# Stepwise mutation of a minibinder against Gp37

Target, the Gp37 protein from Pseudonocardiaceae: MTDVSRIPAAIDGLVALCTTATAPAEPLHGVHVYDGPPVTDLSDPLMLFLGDTPDTLESVTGTQTFAELGGASRDETFSISCTAVARSGDTDMKARRDAAHAIMAAVERLLRPGEPGADITLGGAVLWAQVGGDIVLSQLQYAKGSLARLRFAVTCRARLT

Starting minibinder, 84 residues: GATVIIKNDGVDFKSVDVDLDVEFPDDMAIFTEARFNKNGDAVVNITVDGEEDVDLTLTVTLTDKDGNTETYTEDVTVEAPHHN

The predicted pose of the binder on its target:
């Protein structure tokens, strides 16, 4: 079967993996996981957005290259943009950025080969996925609140046949 | 606002953490954004939503893929957005 891109399947797989990991005793327990941009109030204390950001509509970037000269196979390399958000009514900014980083670390753990519950293939959508790419930390502190936002990427490699 | 750039000298850092130590009352909003540019330099932008410039101490911690860190501390004056 020949697909034009594995990106849609990869996003679906990442959402499923992370959503399953919100169960008790799992790495993302207590985190509200979203597929794409939020359509609701951003009042939850811990949030993970997969495949989009709240302030842009850009969700995924990628490139395709031929896997072998003269063959039908292609490799596709792409990054899925992710955003971790931690917020609170206190002004402890270190706690907020630490919590945002913990969300990213949980995603990294779910993409660590050999780790229980991990799945680097995103349900068979890709050859491998890992946390990578550019990281952007944003912090906002005001009189009765603090918020940290950590934008990161899940970098994927897939084989198109 | 203020911009602080920490020039990369060949190390492949993957994350940047920022801490601000501010001496005056906290009744203003402080926004900080930290990222790497195309050359791998750490770029930190700081803005304040207040009437007066703010003096603060900025601590930047850079972490590579293996967990090794480098820490930089700088005293910074952040200009108020409607400064007269």
């Amino acid at each position: 079967m020949t697909d034009v891109s594995r990106i849609p399947a990869a996003i679906d797989g990442l959402v499923a993996l992370c959503t399953t990991a919100t169960a008790p005793a799992e790495p993302l327990h207590g985190v509200h996981v979203y597929d794409g941009p939020p359509v609701t109030d951003l009042s939850d204390p811990l949030m993970l957005f997969l495949g989009d950001t709240p302030d842009t509509l850009e969700s995924v970037t990628g490139t395709q290259t031929f896997a072998e000269l003269g063959g039908a196979s292609r490799d596709e390399t792409f990054s899925i943009s992710c955003t971790a958000v931690a917020r609170s009514g206190d002004t402890d900014m270190k706690a907020r950025r630490d919590a945002a980083h913990a969300i990213m670390a949980a995603v990294e753990r779910l993409l660590r080969p050999g780790e229980p519950g991990a799945d680097i293939t995103l349900g068979g959508a890709v050859l491998w996925a890992q946390v990578g790419g550019d990281i952007v930390l944003s912090q906002l502190q005001y009189a009765k609140g603090s918020l940290a936002r950590l934008r990161f990427a899940v970098t994927c490699r897939a084989r198109l046949t | 606002g203020a911009t602080v750039i920490i020039k990369n000298d060949g190390v492949d850092f993957k994350s940047v953490d920022v801490d601000l130590d501010v001496e005056f009352p906290d009744d203003m909003a402080i926004f900080t954004e930290a990222r790497f540019n195309k050359n791998g330099d750490a770029v930190v932008n700081i803005t304040v939503d207040g009437e007066e410039d703010v003096d603060l101490t900025l601590t930047v911690t850079l972490t590579d893929k293996d967990g090794n860190t480098e820490t930089y501390t700088e005293d910074v004056t952040v200009e108020a957005p409607h400064h007269n």

The site combined a target strand, Val136 to Tyr142, with a helix bearing Arg97 and His101. Binder strand 3 paired with the target strand through backbone hydrogen bonds, while binder strand 2 met the helix.

All structures and binding outcomes here were computed predictions, not measurements. Each step mutated the working design, the best binder so far, and was compared with it.

## Step 1: aspartate 26 to glutamate, phenylalanine 31 to leucine, threonine 32 to asparagine

Loop residue Asp26 grazed target Ala143. In strand 3, Phe31 rested on target Ser138, and Thr32 paired its backbone with target Gln139. Computed binding went down, and the mutations were dropped. No reliable pose emerged to explain why.

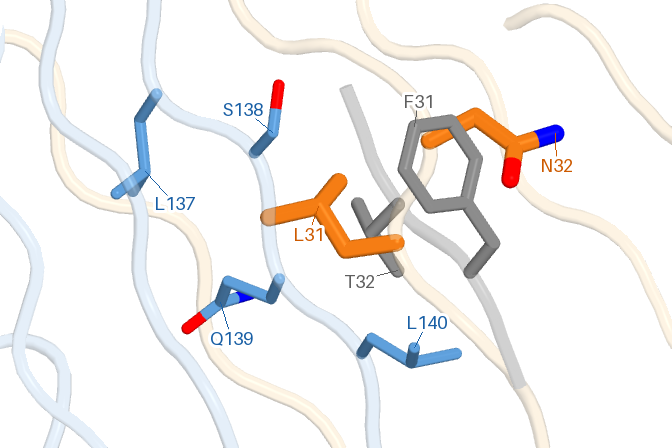
Threonine 32 to asparagine and phenylalanine 31 to leucine, overlaid on the earlier pose, with old side chains gray, new ones orange and target Leu137 to Leu140 blue. Throughout, dashed lines are the polar contacts of just the one model drawn; the description keeps to bonds found in a majority of the models.

## Step 2: leucine 20 to tryptophan

Leu20, in strand 2, had no consistent target contact. Tryptophan was predicted to boost binding greatly and entered the working design. It packed against target Met93, Gln139 and Gln141 and hydrogen-bonded to Gln141, while binder Thr32 gained a hydrogen bond to Gln139. The large indole probably spanned a gap between helix and strand that leucine could not.

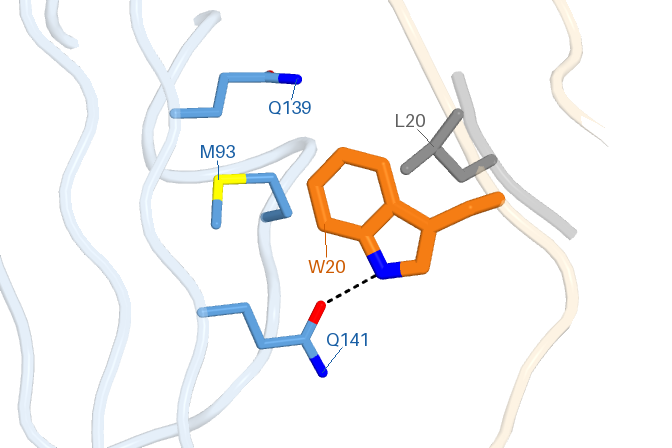
Leucine 20 to tryptophan, with target Met93, Gln139 and Gln141.

## Step 3: valine 11 to lysine, tryptophan 20 to tyrosine, phenylalanine 24 to tyrosine

Trp20 lay against target Met93, Gln139 and Gln141. In the binder's loops, Val11 had no stable contact and Phe24 brushed target Gln141. The set was computed to be strongly unfavorable and was discarded. Losing the indole was a plausible cause, although the pose was uncertain and no mutation was isolated.

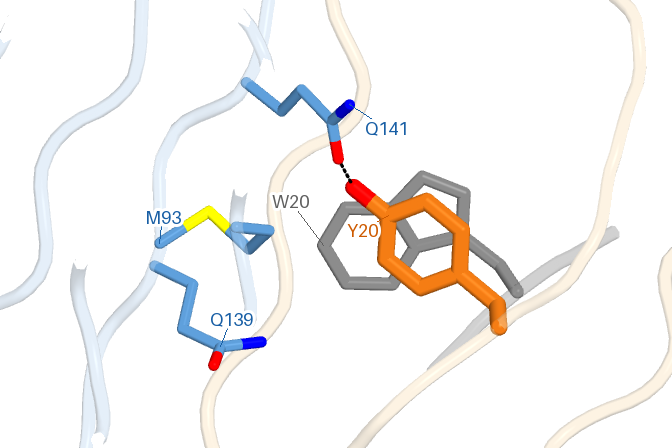
Tryptophan 20 to tyrosine, with target Met93, Gln139 and Gln141.

## Step 4: valine 16 to asparagine, isoleucine 30 to leucine, phenylalanine 31 to leucine

Val16, in strand 2, skimmed target Leu137, Ile30 paired with the backbone of target Gln141, and Phe31 covered target Ser138 and Leu140. Computed binding fell sharply, so the working design stood. The variant could not be placed confidently, leaving the cause unresolved.

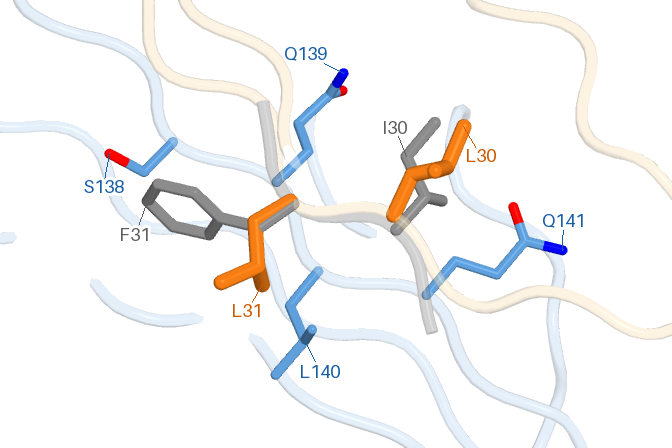
Phenylalanine 31 and isoleucine 30, each to leucine, overlaid on the earlier pose beside target Ser138 to Gln141.

## Step 5: lysine 14 to alanine, aspartate 19 to glutamate, threonine 32 to valine

In strand 2, Lys14 grazed target Ile135 and Asp19 formed a salt bridge with target Arg97; Thr32 hydrogen-bonded to target Gln139. The mutations were predicted to be highly deleterious and were not kept. The salt bridge and backbone pairing survived, and binder Glu33 gained a hydrogen bond to target Ser138, but Val32 lacked threonine's additional bond to Gln139. That loss or glutamate's extra length may have contributed.

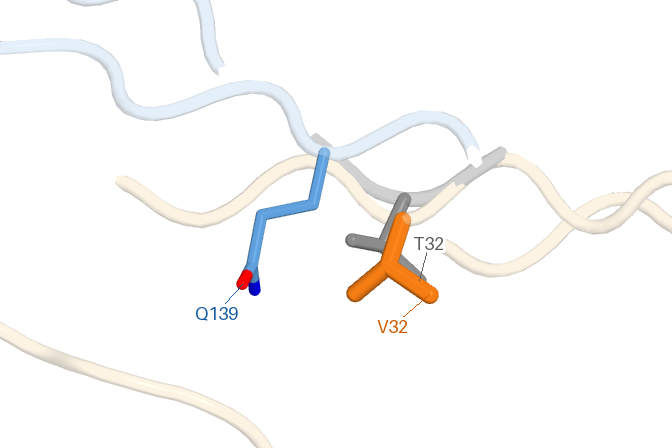
Threonine 32 to valine, with target Gln139.

## Step 6: aspartate 17 to glutamine, alanine 29 to valine, glutamate 33 to asparagine

Asp17, in strand 2, formed a salt bridge with target Arg97 and a hydrogen bond with His101. In strand 3, Ala29 and Glu33 lay against target Tyr142 and Val136, respectively. The combination was predicted to diminish binding severely and was set aside. It gave no dependable pose, though removing a negative charge beside Arg97 may have mattered.

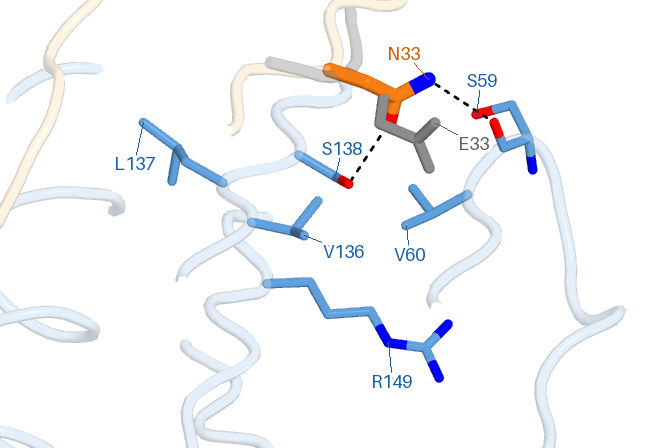
Glutamate 33 to asparagine, with target Val136, Leu137, Ser138 and Arg149.

## Step 7: aspartate 17 to glutamate, phenylalanine 31 to valine, alanine 34 to arginine

Asp17 engaged the target helix, Phe31 covered target Ser138 and Leu140, and Ala34 paired with the backbone of target Leu137. Computed binding dropped steeply, and the working design was retained. The pose was unresolved, but preserving the charge at position 17 was evidently insufficient in this combination.

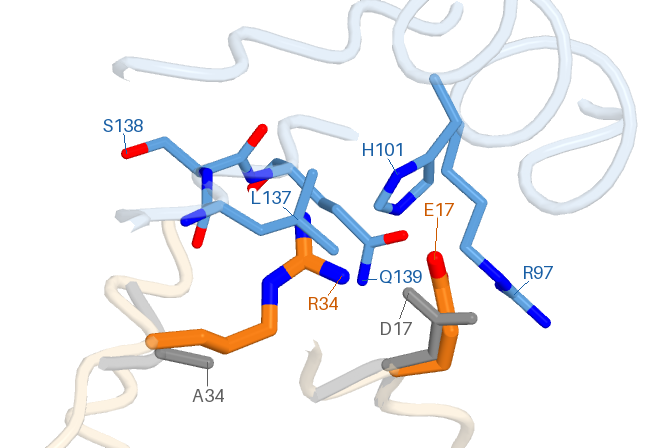
Alanine 34 to arginine and aspartate 17 to glutamate, overlaid on the earlier pose near target Arg97, His101 and Leu137.

## Step 8: isoleucine 30 to arginine

Ile30 bonded to target Gln141, backbone to backbone. Arginine was computed to be very unfavorable and was rejected. No trustworthy pose remained. Because β-branched residues favor extended backbones, isoleucine may have helped hold strand 3 in shape for pairing.

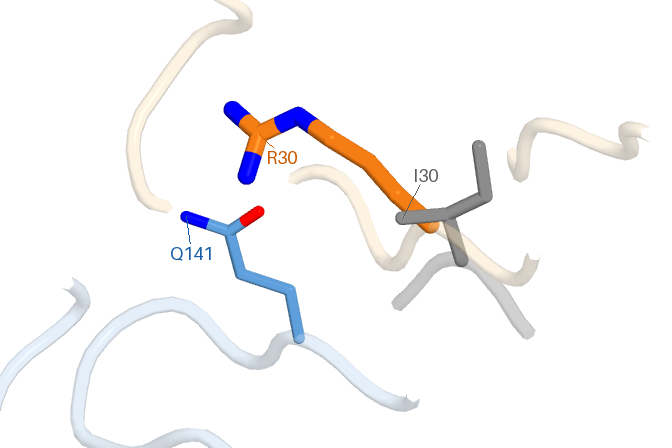
Isoleucine 30 to arginine, with target Gln141.

## Step 9: phenylalanine 31 to tyrosine

Phe31 sat over target Ser138 and Leu140. Tyrosine was predicted to be roughly neutral and was not adopted. It kept both contacts and added a hydrogen bond to Ser138, while binder Ile30 settled against target Gln141. The new bond perhaps only repaid the cost of displacing water.

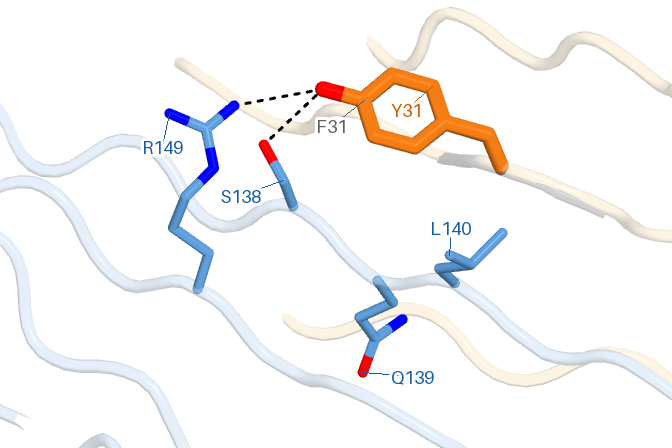
Phenylalanine 31 to tyrosine, with target Ser138, Leu140 and Arg149.

## Step 10: valine 18 to glutamine

Val18, in strand 2, made a backbone hydrogen bond to target Gln139. Glutamine was predicted to diminish binding, so valine stayed. Gln18 kept the bond and added packing on Gln139, and binder Ile30 and Glu33 also gained contacts. The contacts therefore did not explain the loss; valine's preference for strands might.

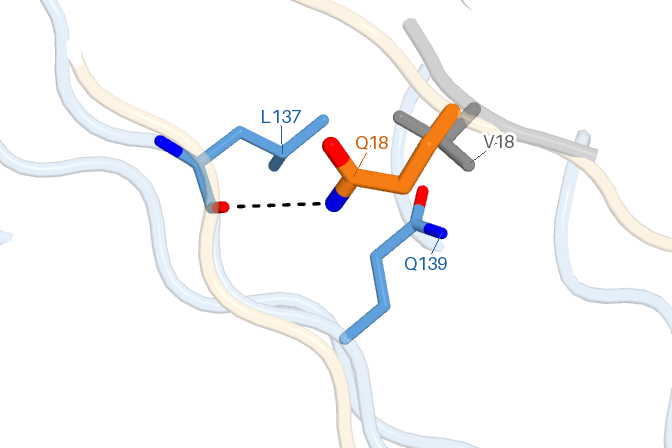
Valine 18 to glutamine, with target Leu137 and Gln139.

## Step 11: aspartate 19 to leucine

Asp19 paired its charge with target Arg97. With leucine, computed binding went far down, and the mutation was discarded. Leu19 scarcely reached Arg97, suggesting that a nonpolar side chain of similar size could not replace the salt bridge.

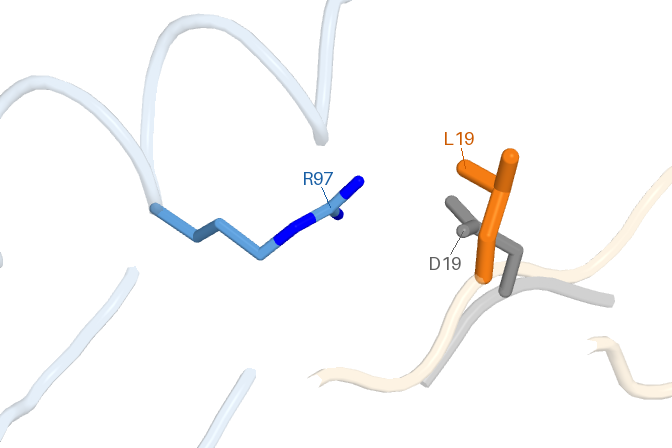
Aspartate 19 to leucine, with target Arg97.

## Step 12: threonine 32 to glutamine, glutamate 33 to methionine, alanine 34 to phenylalanine

These strand 3 residues contacted target Gln139, Val136 and Leu137, respectively. Their replacement was computed to be unfavorable and was not carried forward. Those contacts persisted, but strand 2 changed its interactions: binder Ser15 and Val16 engaged target His101, while Asp17 lost its hydrogen bond there. The bulkier side chains may have shifted the binder's seating.

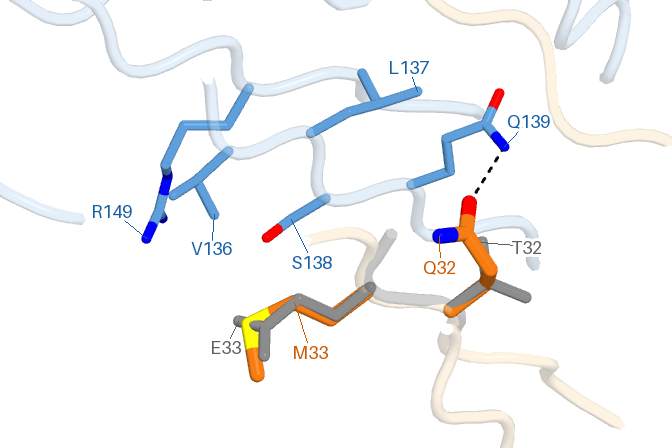
Threonine 32 to glutamine and glutamate 33 to methionine, with target Val136 to Gln139.

## Step 13: aspartate 19 to glutamine, tryptophan 20 to tyrosine, methionine 28 to tryptophan

Asp19 held target Arg97, Trp20 bridged the target's helix and strand, and loop residue Met28 skimmed target Gln141 to Ala143. The set was predicted to be strongly deleterious and was dropped. Gln19 touched Arg97 without a salt bridge, Tyr20 kept the hydrogen bond to Gln141 but lost the packing, and Trp28 remained peripheral. Either loss could have contributed.

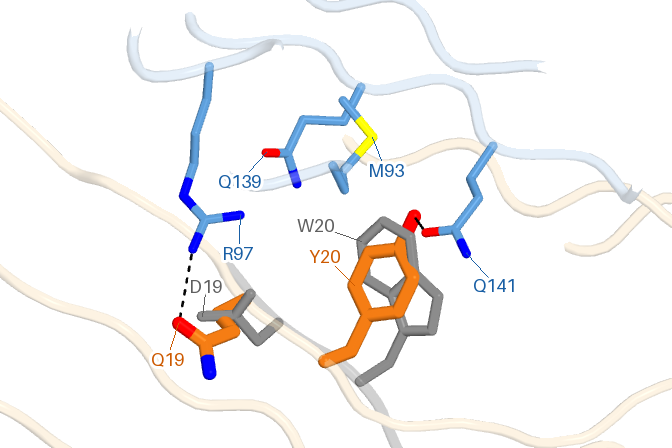
Tryptophan 20 to tyrosine and aspartate 19 to glutamine, with target Met93, Arg97, Gln139 and Gln141.

## Step 14: valine 11 to lysine, serine 15 to isoleucine, arginine 35 to tyrosine

Val11 lacked a lasting contact, Ser15 in strand 2 grazed target His101, and Arg35 in strand 3 leaned on target Val136. Computed binding went up, and all three mutations joined the working design. Ile15 packed against His101, Tyr35 against Val136, and Ile30 against target Gln141; Lys11 remained unengaged. Better nonpolar packing at this end of the site was a likely reason, though no single mutation could be credited.

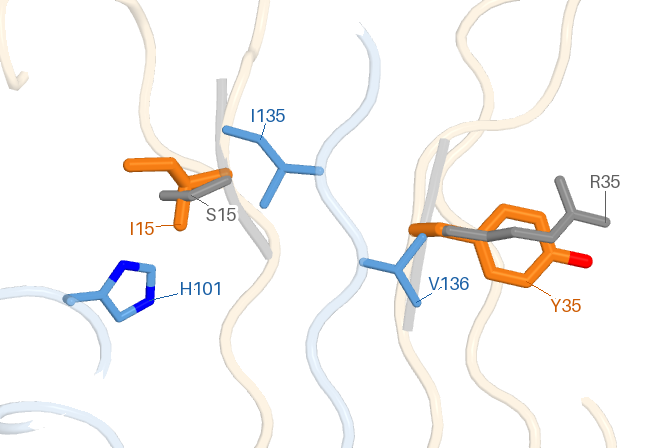
Arginine 35 to tyrosine and serine 15 to isoleucine, with target His101, Ile135 and Val136.

## Step 15: phenylalanine 31 to leucine, glycine 50 to alanine, threonine 57 to isoleucine

Phe31 covered target Ser138 and Leu140, whereas Gly50, in a loop, and Thr57, in strand 5, made no persistent target contact. The mutations were predicted to be beneficial and were kept. Leu31 retained only the Leu140 contact. Binder Phe24 now lay against target Gln141, Tyr142 and Ala143, while Ile30 lost its packing and Thr32 its additional hydrogen bond. The closer loop may have outweighed those losses. Leu31 had also appeared in the unfavorable steps 1 and 4, so its own effect remained unknown.

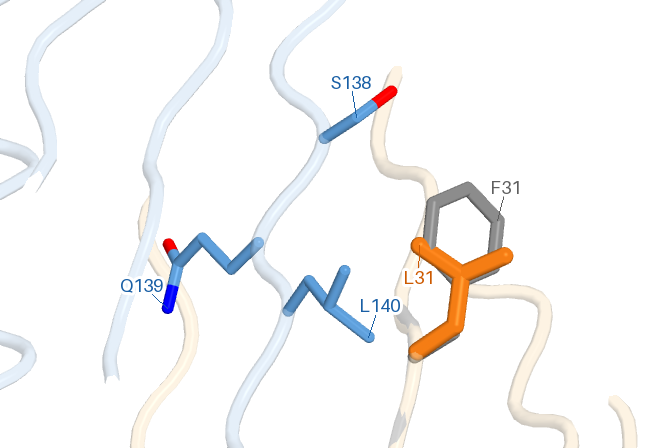
Phenylalanine 31 to leucine, with target Ser138, Gln139 and Leu140.

## The resulting design and what the predictions favored

Best design overall: GATVIIKNDGKDFKIVDVDWDVEFPDDMAILTEAYFNKNGDAVVNITVDAEEDVDLILTVTLTDKDGNTETYTEDVTVEAPHHN

It combined the mutations of steps 2, 14 and 15, with a confidently modelled interface and predicted binding far above the start.

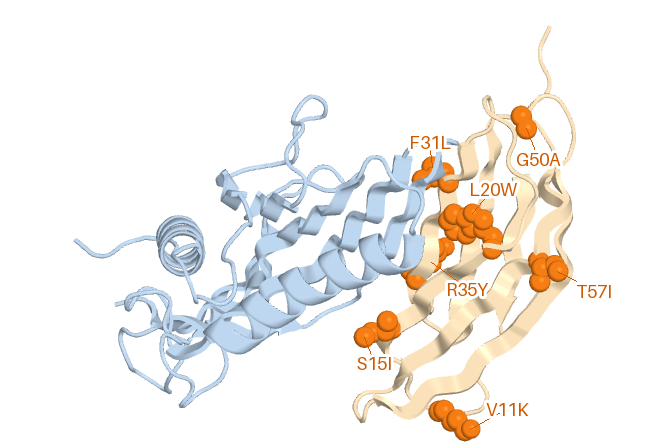
The final complex, with the target pale blue, the binder pale orange and side chains that differ from the start as orange spheres.

The predictions favored a binder that paired the backbone of positions 30, 32 and 34 with target Gln141, Gln139 and Leu137. The clearest side-chain preferences were tryptophan at 20, reaching target Met93 and both glutamines, and aspartate at 19, opposite target Arg97. The β-branched Val18 and Ile30 were preferred to the longer polar residues tried.

Grouped mutations gave weaker support for aspartate at 17, isoleucine at 15 against target His101, tyrosine at 35 against target Val136, and Phe24 against target Gln141 to Ala143. Position 31 accommodated phenylalanine, tyrosine or, in one combination, leucine over target Leu140. The predictions argued against removing the charge at 19, shrinking the ring at 20 or enlarging positions 32 to 34 together, and extra contacts alone did not ensure better computed binding.